How can a nanobody hold on to a patch where exposed backbone, small greasy side chains and charged groups lie side by side? That is the problem posed by this site on a bacterial SAM-dependent methyltransferase, where loops, strands and the end of a helix meet. Covering the nonpolar parts pays, but any polar group stripped of water needs a new partner. Every complex discussed here is a model, and every binding outcome is a prediction drawn from such models, not a measurement.

Target sequence: MQDTNAWYRENANQFIASTYALNMEALYAQFLPLLPVGGLILDYGCGSGRDSLAFAKAGYEVLAIDPCPEFIAYLENQADQNQIKNLEVRLGSLEEVSEKERFDGVWACASLLHLPKHALTQTLIGLAQHLIKGGVLYASFKKGTFEGGRNGRYFTDMEPGKLENLIHTIQDFELKKIWLTEDIRPERVESWVNLLAIKQST

Starting nanobody: EVQLQESGGGLVQAGGSLRLSCAASGSLSKYFRAGWYRQAPGKQREVVAVIFGDIITNYVDSVKGRFTISRDNAKNTVYLQMNSLKPEDTAVYYCNVRRRYGSGGEEWGKGTLVTVSS

Numbering runs sequentially along each chain, not by an antibody scheme.

In the starting binder, Phe32 of CDR1 rests on target Lys85 and Asn86, and framework Val47 on target Val37. CDR2 contributes Phe52, Ile56 and Asn58. CDR3 supplies Arg100, Tyr101 and a salt bridge from Arg98 to target Glu61. This design is our first reference, meaning the best so far, from which each variant is made. All mutations are in the binder.

## One mutation in each CDR

Q: What happens when R33M, F52W and Y101G arrive together?

A: The combination is predicted to be severely damaging, and the variant finds no reliable pose. In the reference, Phe52 lies across target Gly38, Gly59, Tyr60, Glu61 and Asn86, while Arg33 only grazes the surface. Tyr101 both packs and hydrogen-bonds. Tryptophan may be too bulky and glycine removes a whole ring, but the effects cannot be separated.

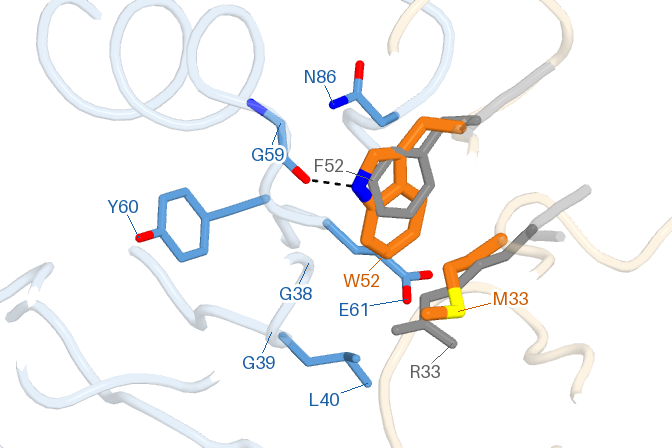
F52W and R33M, with old side chains in gray, new ones in orange, and target residues including Gly38, Glu61 and Asn86 in blue. Throughout, dashed lines are the polar contacts of just the one model drawn; some don't hold up in repeat predictions, and the text doesn't count them.

## Asparagine at 59

Q: How does Y59N, in CDR2, fare?

A: It is predicted to be very damaging. Binder Tyr59 merely brushes target Val37, yet with asparagine no convincing complex forms. The contacts do not explain this; perhaps the ring supports the nanobody's own structure.

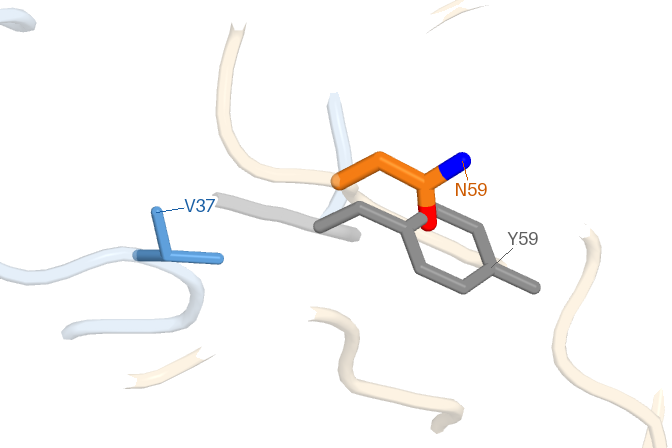
Y59N beside target Val37.

## Histidine, valine and lysine

Q: What should we expect from F52H, N58V and R100K?

A: A heavily damaging effect is predicted, with no settled pose. Valine cannot reproduce the side-chain hydrogen bonding of Asn58, which engages the backbone of target Ala58 and Gly59. Histidine makes position 52 more polar, and lysine may not preserve Arg100's bond to the backbone of target Lys85. Any of these could contribute.

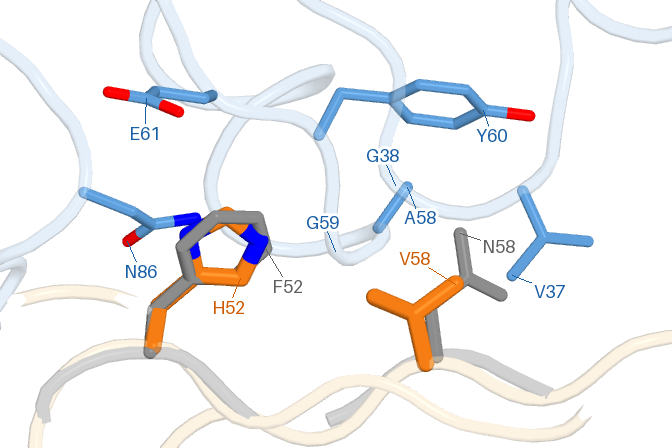
F52H and N58V laid onto the reference pose, near target Val37, Ala58, Gly59 and Glu61.

## Isoleucine for tyrosine at 101

Q: What does Y101I do in CDR3?

A: This mutation is predicted to be tolerated, and the reference stays. Tyr101 packs against target Leu40, Leu63 and Glu88 and hydrogen-bonds to Glu61 and Glu88. Isoleucine gives up those bonds but touches target Leu40, Glu61, Leu63 and Glu101, suggesting that aliphatic packing can substitute.

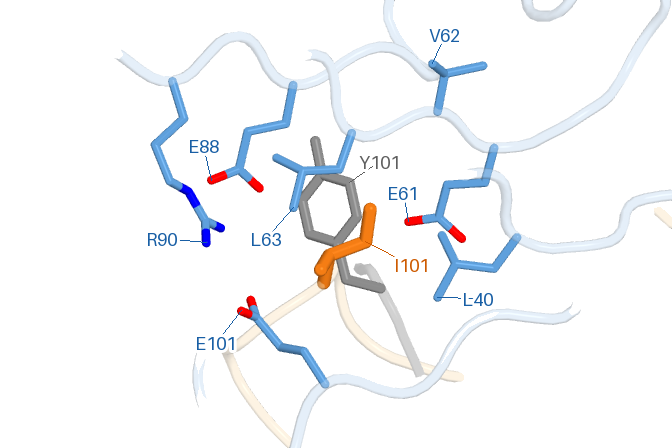
Y101I among target Leu40, Glu61, Leu63, Glu88 and Glu101.

## Three mutations within CDR2

Q: And if we combine F52V, T57S and N58T?

A: The set is predicted to be highly damaging, leaving no dependable pose. Valine offers less surface than Phe52, and threonine may not reach the target backbone as Asn58 does. Thr57 only skims target Ala58 and Gly59. Suspicion falls again on binder positions 52 and 58, though neither is isolated here.

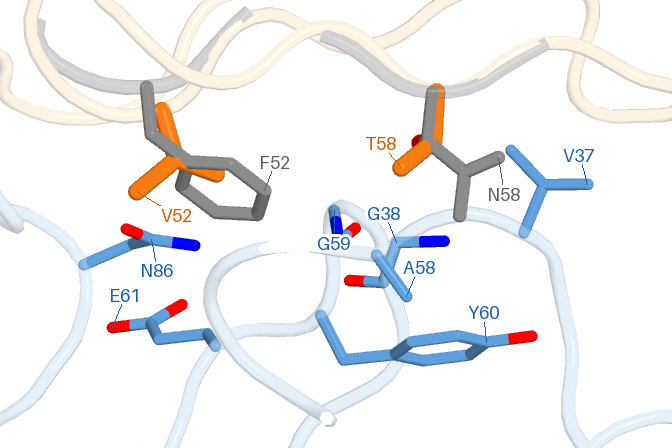
F52V and N58T superimposed on the reference pose, with target Val37, Gly59, Glu61 and Asn86.

## Glycine at 100

Q: What follows when R100G removes a side chain?

A: The change is predicted to be advantageous, and this variant becomes the reference. The hydrogen bond to target Lys85's backbone disappears, and Gly100 scarcely meets target Glu61. Elsewhere, binder Ile56 leaves target Asn86, while binder Arg33 gains a salt bridge to Glu61. Removing a large cation may let the loops settle around that pairing.

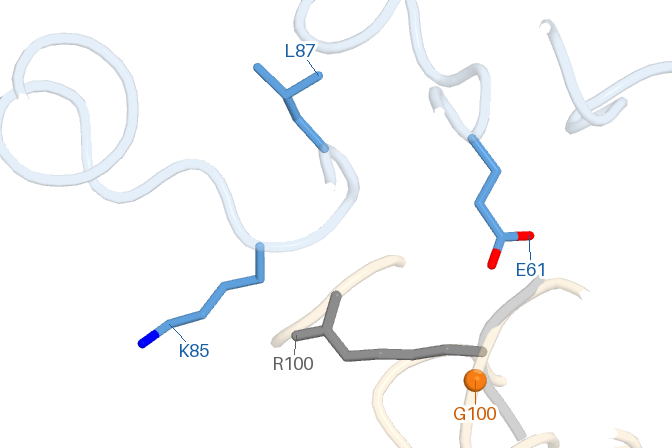
R100G with target Glu61, Lys85 and Leu87.

## Aspartate at 103

Q: How is the negative charge of S103D received?

A: It is predicted to be tolerated, without gain, and is not kept. Neither residue makes lasting contact with the target, so the charge probably stays in water.

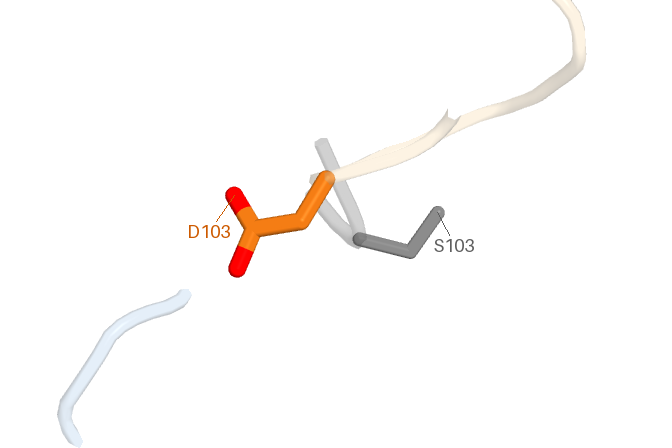
S103D, with no target residue near enough to draw.

## Valine at 101

Q: Where does Y101V take us?

A: Valine is predicted to be advantageous and joins R100G in the reference. Where tyrosine leaned on target Leu40 and Leu63, valine sits against Asn86 and Glu88. Binder Gly102 also gains a backbone hydrogen bond to target Glu61, so the smaller residue plausibly lets CDR3 lie differently along the strands.

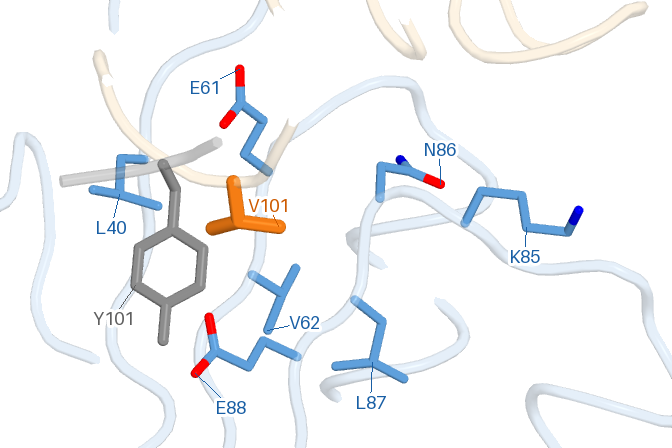
Y101V near target Leu40, Glu61, Asn86 and Glu88.

## Leucine at 102

Q: What about the neighboring mutation G102L?

A: The prediction is that it is tolerated, so glycine stays. The backbone hydrogen bond to target Glu61 gives way to packing on target Leu40 and Glu101, apparently an even trade.

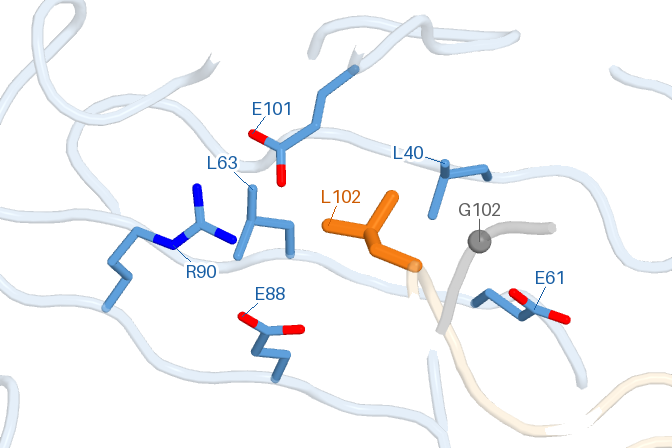
G102L with target Leu40, Glu61 and Glu101.

## Asparagine at 32

Q: F32N exchanges a CDR1 ring for an amide; with what result?

A: It is predicted to be strongly advantageous and is carried forward. Phe32 contacts target Lys85 and Asn86, whereas Asn32 keeps only Lys85, and binder Val101 now also reaches target Leu87. A small polar residue may suit this polar loop better and leave CDR3 room to approach.

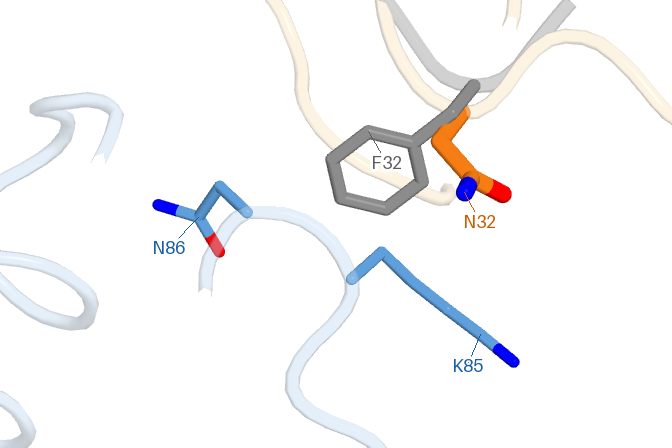
F32N beside target Lys85 and Asn86.

## Aspartate at 59

Q: How does the new reference respond to Y59D?

A: This is predicted to be severely damaging. Both residues make only glancing contact with target Val37, so the interface offers no explanation. As with asparagine, losing the ring may unsettle CDR2 itself.

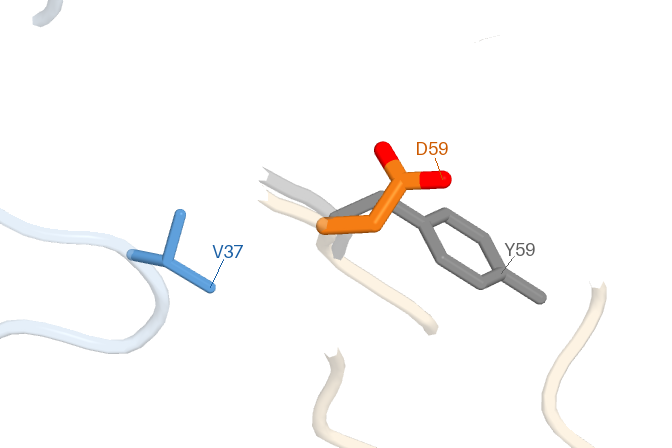
Y59D next to target Val37.

## Positions 54, 104 and 105

Q: What do D54E, G104T and G105R do as a group?

A: Together they are predicted to be advantageous, and all three enter the reference. None of these positions steadily touches the target, before or after. Yet binder Asn32 gains a hydrogen bond to target Lys85's backbone and binder Ile56 settles on target Ala56, while binder Arg98 loses its salt bridge to Glu61. The effect seems indirect, perhaps through loop shape, and no single mutation can be credited.

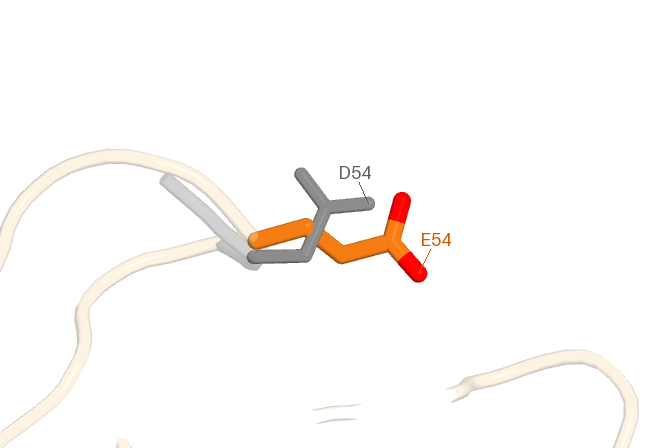
D54E, with no target residue within drawing distance.

## Aspartate at 58

Q: N58D keeps the shape and adds a charge; what is the outcome?

A: A sharply damaging one is predicted. Asp58 still touches target Val37 but loses both the packing and the backbone hydrogen bond at Gly59. Binder Val50 gains contact with target Val37, while Ile56 comes off target Ala56. Asparagine can donate a hydrogen bond to a backbone carbonyl and charged aspartate cannot, which probably explains the loss. The earlier valine and threonine variants also lack this amide.

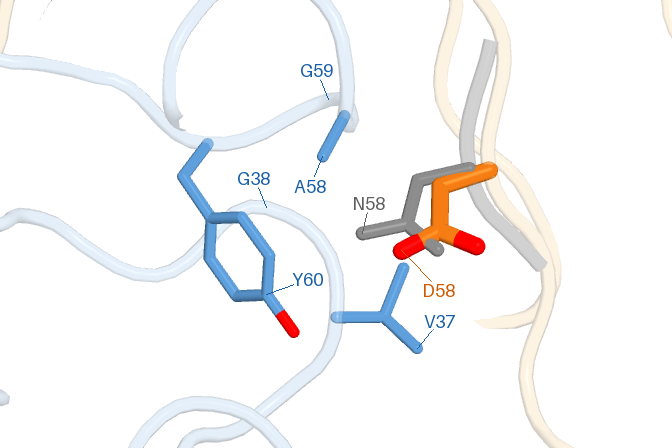
N58D with target Val37, Ala58 and Gly59.

## Isoleucine for valine at 101

Q: What difference does the extra carbon of V101I make?

A: Little: it is predicted to be tolerated, and valine remains. Both pack against target Asn86, Leu87 and Glu88, so the added bulk finds no new partner.

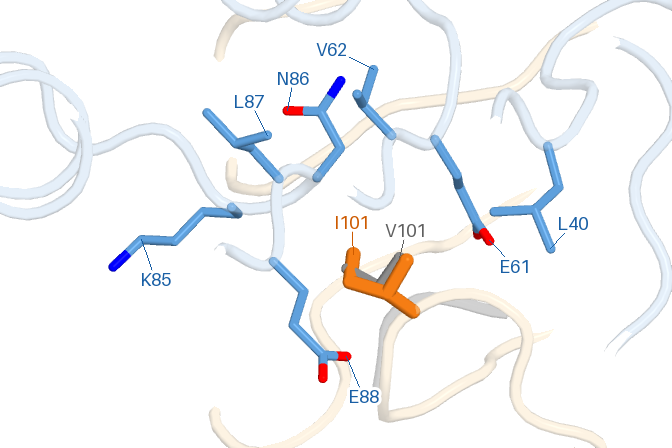
V101I alongside target Asn86, Leu87 and Glu88.

## Threonine at 50

Q: What comes of V50T, which swaps a methyl for a hydroxyl?

A: The swap is predicted to be very damaging. Binder Val50 lies only lightly against target Val37, Gly38 and Gly59, but the threonine variant cannot be placed with confidence. Possibly the hydroxyl would be shielded from water without finding a partner.

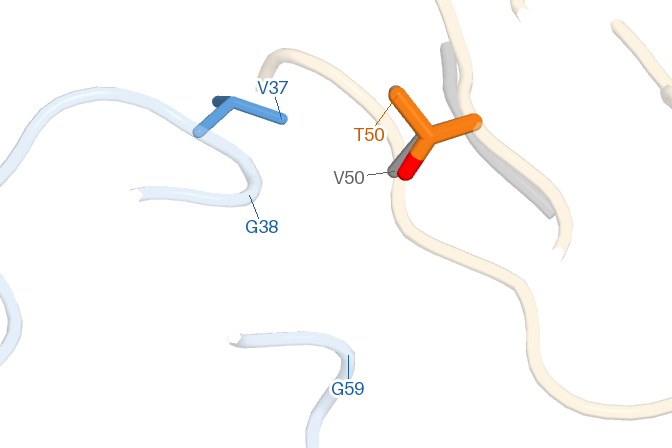
V50T near target Val37, Gly38 and Gly59.

## Leucine at 50

Q: And V50L, at the same position?

A: Leucine is predicted to be tolerated, leaving the reference unchanged. It packs against target Val37, binder Ile55 meets target Gln83, and binder Arg98 regains its salt bridge to Glu61. However, binder Arg33 loses its bond to target Gly38's backbone. Set beside threonine, this suggests that nonpolar character matters more here than exact size.

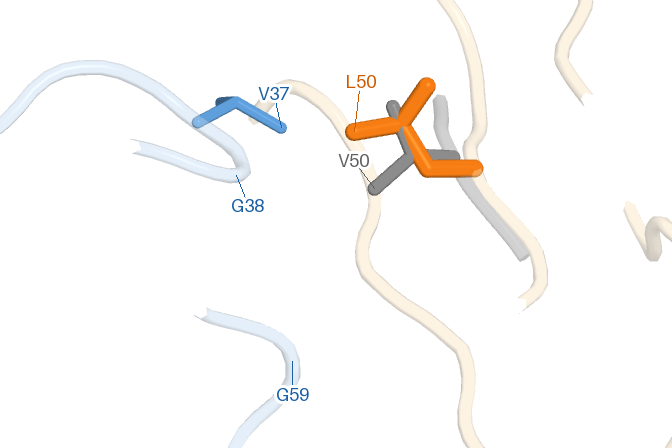
V50L near target Val37, Gly38 and Gly59.

## What the target asks of a binder

The best design carries F32N, D54E, R100G, Y101V, G104T and G105R, and is predicted to be far better than the start.

Final sequence: EVQLQESGGGLVQAGGSLRLSCAASGSLSKYNRAGWYRQAPGKQREVVAVIFGEIITNYVDSVKGRFTISRDNAKNTVYLQMNSLKPEDTAVYYCNVRRGVGSTREEWGKGTLVTVSS

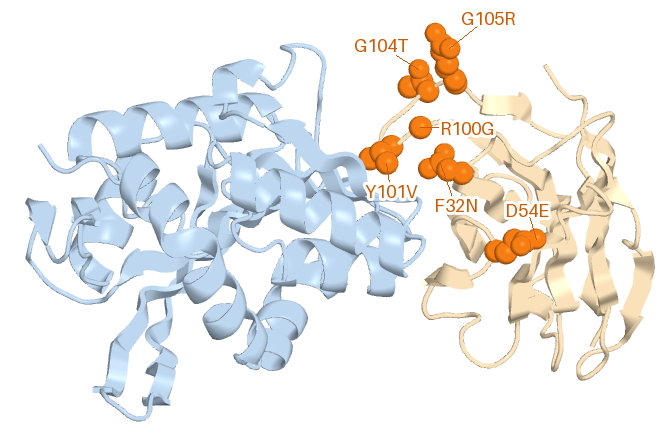
The final complex, with the target pale blue, the binder pale orange and side chains that differ from the start as orange spheres.

The predictions favor a binder that pairs polar side chains with the target's exposed backbone: Asn58 with target Gly59, Asn32 with target Lys85, and Arg33 with target Gly38. Target Glu61 is met by both the charge of Arg33 and the backbone of Gly102. Packing surrounds these bonds, with Phe52 over target Gly59, Glu61 and Asn86, Ile56 on target Ala56 and Lys57, and Val47 on target Val37.

In CDR3, the models prefer glycine at 100 followed by valine or isoleucine, lying along target Asn86 to Glu88. They also favor a small amide over a ring at binder position 32, and a nonpolar residue at 50. They warn against aspartate at 58, threonine at 50 and small polar replacements for Tyr59, even though the last two positions hardly touch the target. Keeping Phe52 also looks prudent, although its replacements appear only alongside other mutations.